The target is a DNA-binding helix-turn-helix protein from Bacillota, possibly one domain of a longer chain. The site is mostly helical and mixes charged, polar and nonpolar side chains. The binder is a nanobody, numbered sequentially along its chain rather than by an antibody convention. All structures and outcomes are computational: a model's prediction of the interface, not an experiment, decides each verdict.

Target sequence: MKNLKALMTKKNITQINLSVQIGVTQETISAYLNNKAKPSADTLIKIADYLNTTTDYLLERTDIDYSINNAFSSSLPQDELQLLDKYRNLSTIDKAKINSYIDGLNDK

Starting nanobody: QVQLVESGGGLVQPRGSLRLSCAASGFVSFIRTTSWYRQAPGKEREMVSTIFFRVGSTNYSDSVKGRFTISRDNAKNTVYLHMNSLKPEDTAVYYCNARGPLGSPWGQGTQVTVSS

Structure prediction before any mutation:
């Protein structure tokens, strides 16, 4: 996993530090880095969320250490970030109400 | 931006219990993990526990396993550290740290003192 190794170096995160955060042994992290073992899906998600990266980057499906959420979030004006945050906290029913309200405003 | 406020610290006798709170405000839906760290005088800051929001798993340092429990109240955007069987060695300033795409803020810390 060359991309994981590169990211750990960039962020100055040791194998020991990552192992403690993720809840695996240092030897397990070394095995991941040397392609001697593969992380489970849940472990991969934990690594991605801790390192603020994507599972695609960790799995080498892309060479770009670029989270869509990071790019989307960092490029939005503050009012749009606030709106998105409020929307994410709504129930499915209340999301539908918001979508209907927005549709109504556009049809005025 | 995300702001974190710790509370629940105090003075407690050995083998006592405390519950620390880490209340998050601002753009809280972007938080991916929350960790508790602690720092005793003259010592390095160390990880105590981490909760991973998406997978729902928790991790603990060896020094607190079986005594501390991390949990989350999603409705209140608050992460708790339930500390049981407290020892004088647990005396430290406890900090919460959130990680996500909008940054990795720290709280100001809350003092926990276990009398010797």
């Amino acid at each position: 996993m060359k991309n994981l190794k590169a990211l750990m170096t960039k962020k100055n995160i040791t194998q020991i530090n990552l192992s403690v955060q993720i809840g695996v042994t240092q030897e397990t992290i070394s095995a991941y880095l040397n392609n001697k073992a593969k992380p489970s899906a849940d472990t991969l998600i934990k690594i991605a969320d801790y390192l603020n990266t994507t599972t695609d980057y960790l799995l080498e499906r892309t060479d770009i250490d670029y989270s869509i959420n990071n790019a989307f979030s960092s490029s939005l004006p503050q009012d749009e970030l606030q709106l998105l945050d409020k929307y994410r906290n709504l129930s499915t029913i209340d999301k539908a109400k918001i979508n209907s309200y927005i549709d109504g405003l556009n049809d005025k | 931006q995300v702001q974190l406020v710790e509370s629940g610290g105090g003075l407690v006798q050995p083998r006592g219990s405390l519950r620390l709170s880490c209340a998050a405000s601002g753009f809280v839906s972007f938080i991916r993990t929350t960790s508790w760290y602690r720092q005793a005088p003259g010592k390095e800051r160390e990880m105590v526990s981490t909760i991973f929001f998406r997978v729902g798993s928790t991790n603990y340092s060896d020094s607190v396993k079986g005594r501390f429990t991390i949990s989350r109240d999603n409705a209140k955007n608050t992460v708790y550290l339930h500390m049981n069987s407290l020892k004088p060695e647990d005396t430290a300033v406890y900090y919460c740290n959130a990680r996500g795409p909008l940054g990795s803020p720290w709280g100001q810390g809350t003092q926990v003192t276990v009398s010797s």

The site includes the target's helical Val20, Gln21, Ile22, Asp42, Ile45, Lys46, Asp49, Tyr50 and Asn69, with Gly23 and Asn52 in loops. The starting nanobody covers it with its three binding loops, CDR1 to CDR3, and some framework, while CDR1 also reaches the target's Gln78 to Arg88 stretch. Every substitution is in the nanobody, and each variant is built on and compared with the running best, initially the starting design.

The first variant has glutamine in place of Phe52 and isoleucine in place of Asn59 in CDR2, with serine in place of Arg99 and asparagine in place of Leu102 in CDR3. Predicted binding is much weaker, and no reliable pose emerges. Phe52 had rested against the target's Gln21, Ile22 and Lys46, while Asn59 and Arg99 had hydrogen-bonded to target backbone. Losing a ring and two hydrogen bonds together is plausibly too much.

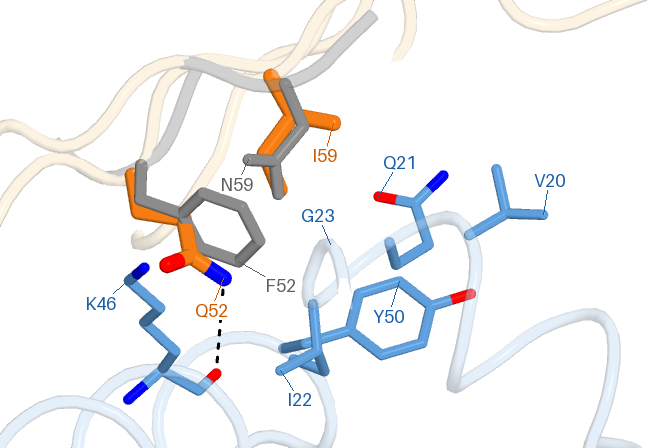
Isoleucine in place of Asn59 and glutamine in place of Phe52 near target Gln21, Ile22 and Lys46, with old side chains gray, new ones orange and target residues blue. Dashes in these pictures mark polar contacts in a single prediction; the description keeps to bonds found in a majority of the models.

Tryptophan in place of Phe27 in CDR1 comes with serine in place of Arg54 and glycine in place of Ser57 in CDR2. The modelled interface deteriorates. Tryptophan covers the same target residues as phenylalanine, and position 57 still only grazes the target's Lys46. Ser54 reduces a salt bridge with the target's Asp49 to a hydrogen bond, a possible cost even though the binder's Arg32 now pairs with that aspartate.

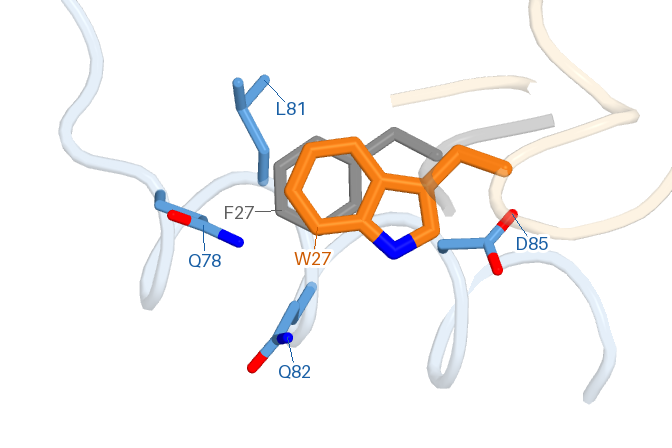
Tryptophan in place of Phe27, with target Gln78, Leu81, Gln82 and Asp85.

Next come leucine in place of Val28, valine in place of Thr50, threonine in place of Val55 and lysine in place of Arg99. The set is predicted to diminish binding sharply, leaving no trustworthy pose. Similar shapes can hide different chemistry: valine lacks the hydroxyl that Thr50 offered the target's Gln21, and threonine adds one where Val55 lay against the target's Ile45. Either could matter.

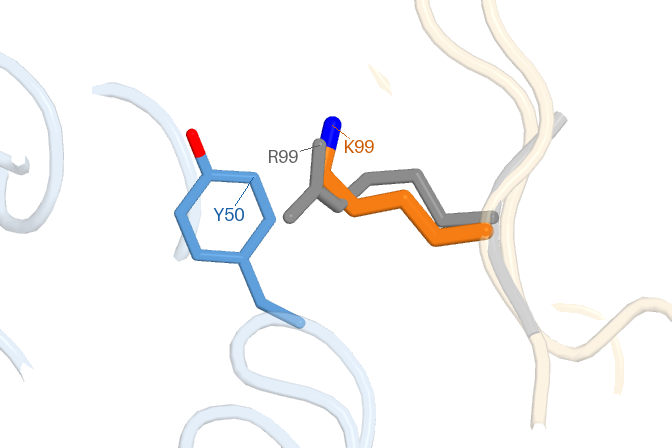
Lysine in place of Arg99, with target Tyr50.

With only glutamate in place of Arg99 in CDR3, predicted binding is stronger. Arginine had leaned on the target's Tyr50 and hydrogen-bonded to its backbone. Glutamate instead bonds to the target's Asn52, as does the backbone of neighbouring Gly100, and the binder's Ser35 gains a hydrogen bond to the target's Gln21. The benefit may come from this wider resettling. This variant becomes the running best.

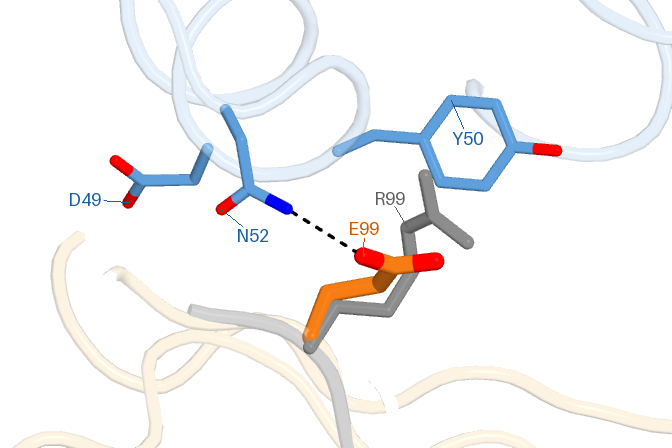
Glutamate in place of Arg99, with target Asp49, Tyr50 and Asn52.

The next variant has valine in place of Thr33 in CDR1, plus tyrosine in place of Phe53 and aspartate in place of Ser57 in CDR2. The modelled interface improves, and all three are carried forward. Val33 touches the target's Asp49 as threonine did, and position 53 makes no lasting contact either way. Asp57 turns a glancing approach to the target's Lys46 into a salt bridge, the likeliest source of the gain, though it is not tested alone.

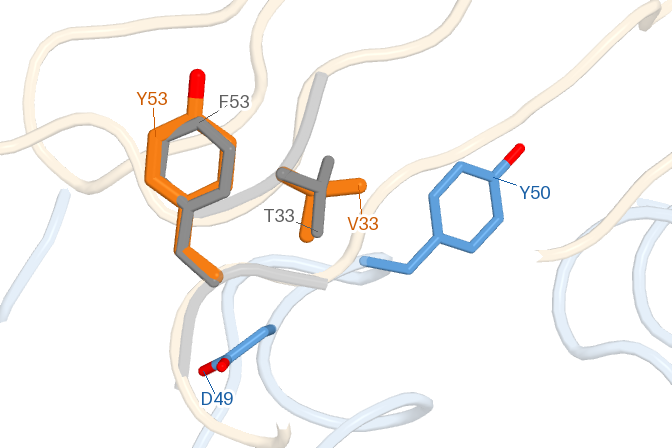
Valine in place of Thr33 and tyrosine in place of Phe53, with target Asp49 and Tyr50.

Phenylalanine in place of Asn59, on its own, is predicted to diminish binding greatly. In the running best, this CDR2 asparagine hydrogen-bonds to the backbone of the target's Val20 and Gln21. The ring lies against the target's Ile22, Gly23 and Lys46 but cannot supply those bonds, suggesting that added surface is a poor exchange for a well-placed amide.

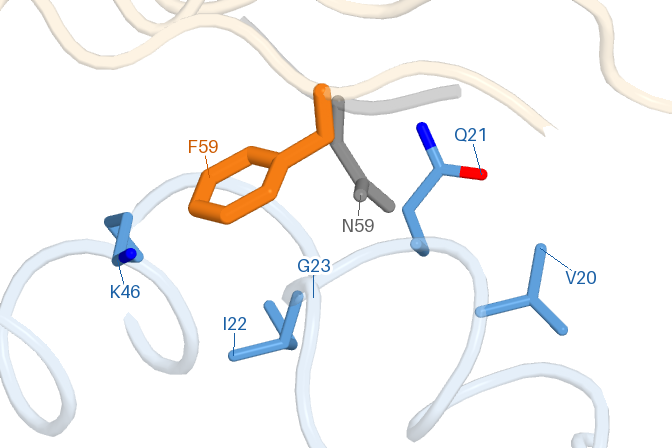
Phenylalanine in place of Asn59, with target Val20, Gln21, Ile22, Gly23 and Lys46.

One variant combines isoleucine in place of Val28, aspartate in place of Ser29, glutamine in place of Asn59 and lysine in place of Gly100. Predicted binding is far weaker. Asp29 trades hydrogen bonds with the target's Asp85 for a salt bridge with its Arg88, while Ile28 and Lys100 offer little contact. Gln59 keeps an amide but bonds to the backbone of the target's Ile22 rather than Val20 and Gln21, so side-chain length may matter here.

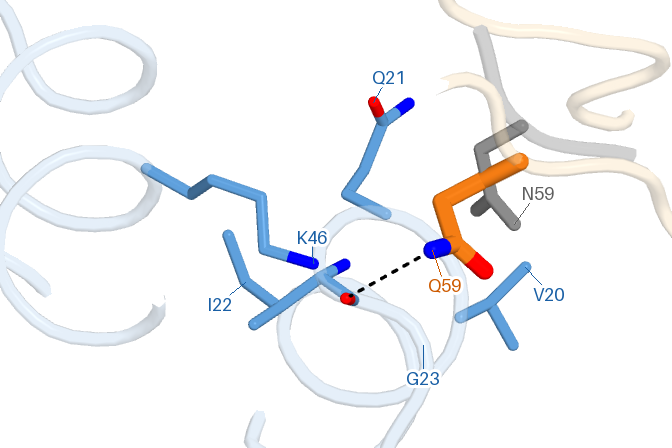
Glutamine in place of Asn59, with target Val20, Gln21, Ile22 and Gly23.

With tyrosine in place of Phe30, aspartate in place of Phe52 and histidine in place of Gly100, the modelled interface deteriorates severely and no dependable pose remains. Phe30 had met the target's Leu84 and Arg88, and Gly100 had skimmed its Asn52. One suspect is Asp52, a short, charged side chain where a ring had covered the target's Ile22 and Lys46.

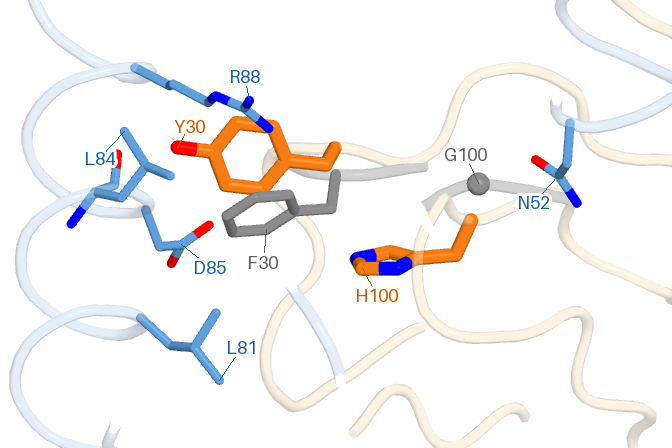
Tyrosine in place of Phe30 and histidine in place of Gly100, laid onto the earlier design's pose, with target Asn52, Leu84 and Arg88.

Threonine in place of Val33 and serine in place of Asp57, both reversions, accompany phenylalanine in place of Pro101 in CDR3. Predicted binding is weaker. The salt bridge to the target's Lys46 disappears, as does the one from the binder's Arg54 to the target's Asp49. Phe101 merely brushes the target's Asn69, where proline had sat snugly. This fits a role for the charge pairs, though the proline may also count.

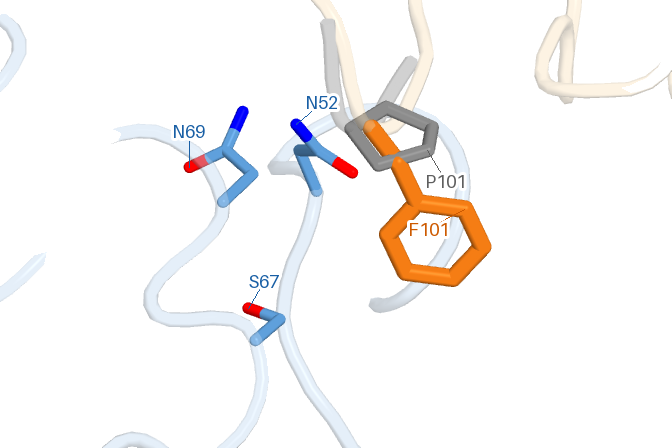
Phenylalanine in place of Pro101, with target Asn52, Ser67 and Asn69.

Leucine in place of Phe27 alone leaves predicted binding essentially unchanged, so the running best stays. The smaller side chain gives up the target's Gln78 but still meets Leu81, Gln82 and Asp85. An aromatic ring seems unnecessary at this CDR1 position.

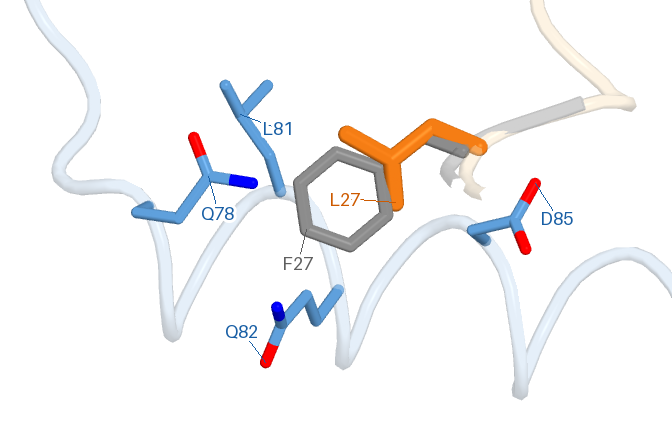
Leucine in place of Phe27, with target Gln78, Leu81, Gln82 and Asp85.

Leucine in place of Phe27 returns, alongside aspartate in place of Ser29, isoleucine in place of Val55 and lysine in place of Glu99. Together they are predicted to diminish binding. Ile55 keeps valine's contacts, while CDR1 largely lets go of the target's Gln78 to Arg88 stretch. Lys99 lies on the target's Tyr50, which glutamate only grazes in the running best. Restoring a positive charge there may undo the earlier gain.

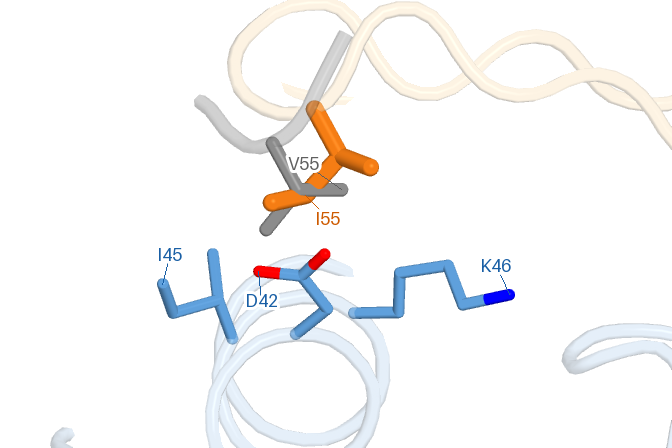
Isoleucine in place of Val55, with target Asp42, Ile45 and Lys46.

Another variant carries tyrosine in place of Phe27, histidine in place of Thr50, glutamate in place of Arg54 and asparagine in place of Leu102. The modelled interface deteriorates drastically, with no credible pose. Glu54 would face the target's Asp49 with a like charge, and His50 could crowd the spot where threonine bonded to the target's Gln21. Their effects cannot be separated.

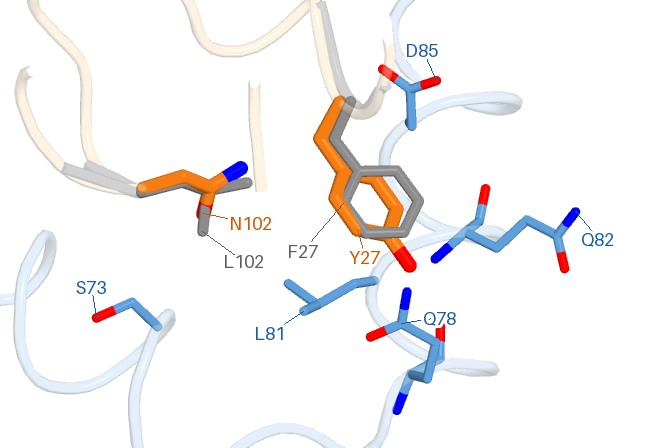
Tyrosine in place of Phe27 and asparagine in place of Leu102, laid onto the earlier design's pose, with target Ser73, Gln78, Leu81 and Asp85.

Tyrosine in place of Phe27 is then paired with alanine in place of Phe52 and glycine in place of Arg54. Predicted binding is much weaker, and the model settles on no convincing pose. CDR2 loses both the ring over the target's Ile22 and the charge facing its Asp49, which probably matters more than a hydroxyl added at position 27.

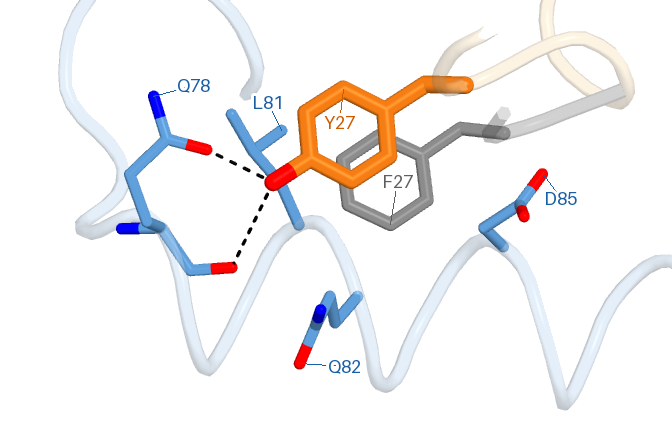
Tyrosine in place of Phe27, with target Gln78, Leu81, Gln82 and Asp85.

With tyrosine in place of Ser29, leucine in place of Phe30, threonine in place of Val33 and arginine in place of Glu99, the modelled interface deteriorates. Positions 29 and 30 lose steady contact with the target, and Arg99 resumes its backbone hydrogen bond to the target's Tyr50. Since glutamate outperformed arginine in a direct comparison, that reversion probably contributes.

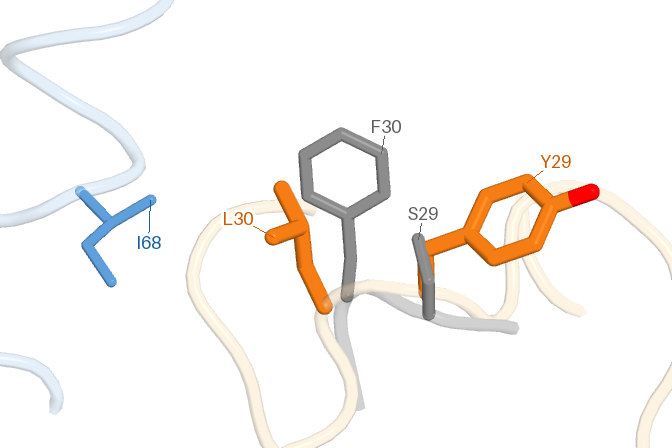
Leucine in place of Phe30 and tyrosine in place of Ser29, with the old binder laid onto the new pose and target Ile68 drawn.

Histidine in place of Ser35 in CDR1 is predicted to diminish binding substantially. It keeps serine's hydrogen bond to the target's Gln21 and adds contact with the target's Tyr50, so the contacts do not explain the loss. The ring may simply be too bulky.

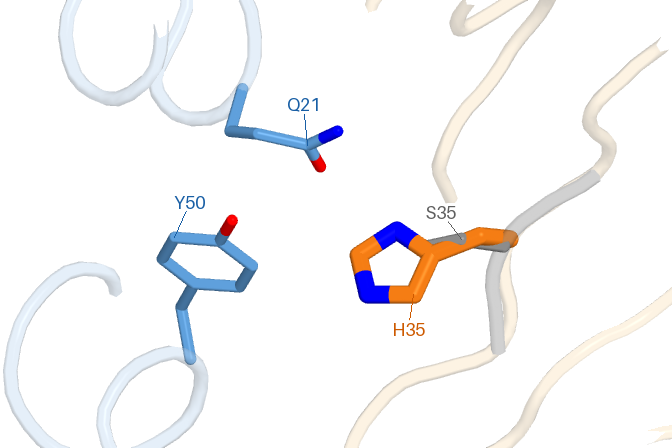
Histidine in place of Ser35, with target Gln21 and Tyr50.

Tyrosine in place of Val55 in CDR2 makes predicted binding far weaker. Valine had nestled against the target's Asp42, Ile45 and Lys46, whereas tyrosine holds no stable contact. The binder's Asn59 also loses its bond to the target's Val20 backbone and gains one to Ile22. The large ring apparently does not fit and shifts its neighbours.

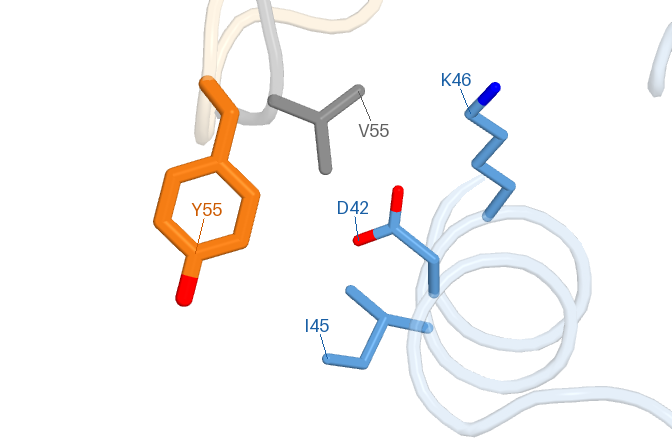
Tyrosine in place of Val55, with target Asp42, Ile45 and Lys46.

Histidine in place of Phe27, threonine in place of Val28 and leucine in place of Phe30 in CDR1 join isoleucine in place of Leu102 in CDR3. The combination is predicted to boost binding and becomes the running best. None of the new residues steadily touches the target, and the binder's Ser29 loses its bonds to the target's Asp85, so these outer contacts appear dispensable. The binder's Arg32 no longer sits near the target's like-charged Arg88, but that also happens in weaker variants, so the contacts leave the gain unexplained.

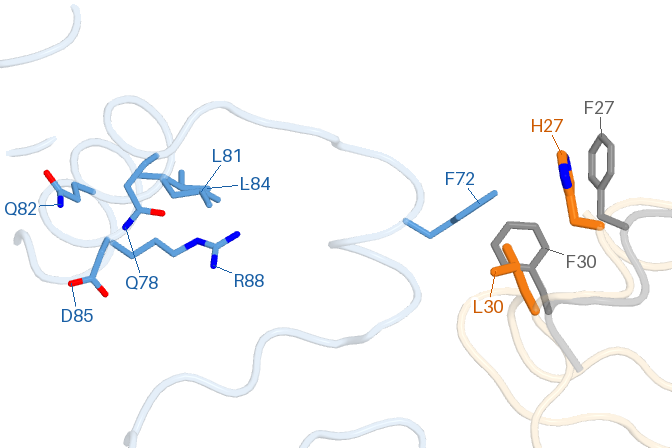
Histidine in place of Phe27 and leucine in place of Phe30, with target Phe72, Leu81, Leu84, Asp85 and Arg88.

With glycine in place of Ser35, the modelled interface deteriorates sharply. The target's Gln21 loses its hydrogen bonds from both this position and the binder's Thr50, and Asn59 again exchanges the target's Val20 backbone for that of Ile22. Taken with the histidine result, this suggests that position 35 needs both a hydrogen-bonding group and a small size.

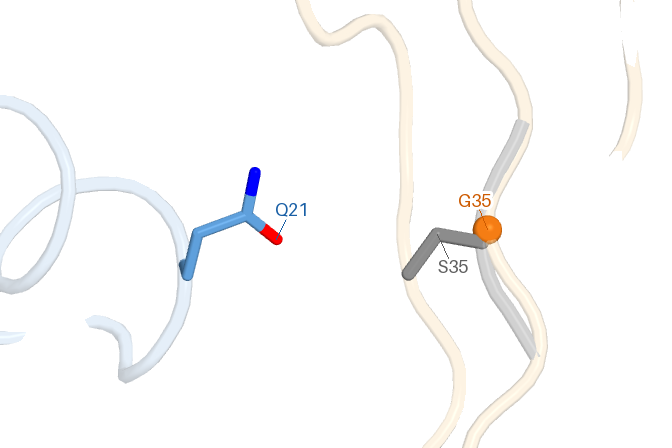
Glycine in place of Ser35, with target Gln21.

The best design overall carries His27, Thr28, Leu30, Val33, Tyr53, Asp57, Glu99 and Ile102. Its predicted binding is far stronger than the starting design's, and its interface is modelled with confidence.

Final nanobody: QVQLVESGGGLVQPRGSLRLSCAASGHTSLIRVTSWYRQAPGKEREMVSTIFYRVGDTNYSDSVKGRFTISRDNAKNTVYLHMNSLKPEDTAVYYCNAEGPIGSPWGQGTQVTVSS

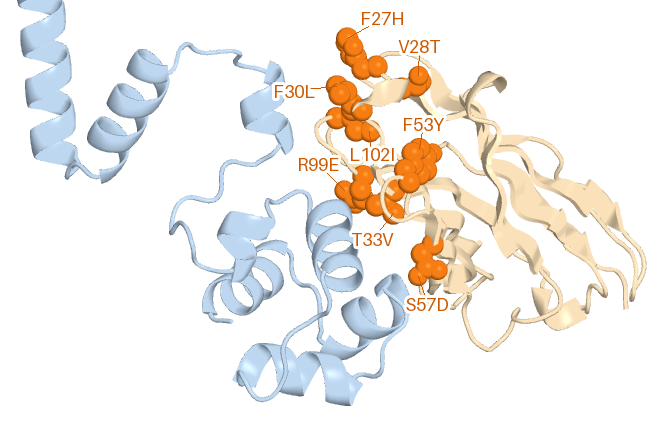
The whole final complex, with the target pale blue, the binder pale orange and side chains that differ from the start as orange spheres.

The predictions favor a binder that surrounds the target's Gln21 with hydrogen-bonding partners, here Ser35, Tyr37 and Thr50, with Met47 lying alongside and Asn59 bonding to the target's Val20 and Gln21 backbone. Nearby, they favor an aromatic Phe52 over the target's Ile22 and Lys46, and a compact, nonpolar Val55 against its Asp42, Ile45 and Lys46. Complementary charges complete this patch: Arg54 faces the target's Asp49, which Arg32 and Val33 also touch, and Asp57 faces the target's Lys46. In CDR3, glutamate is preferred to arginine at position 99 beside the target's Tyr50, with the Gly100 backbone bonding to the target's Asn52.

The clearest things to avoid are rings at binder positions 35, 55 and 59, and glycine at 35. Replacing Thr50, Phe52 or Arg54 also looks risky, though that evidence comes only from combined substitutions. Contact with the target's Gln78 to Arg88 stretch appears optional, and the predictions favor a precise fit around its Gln21, Lys46 and Asp49 over a larger footprint.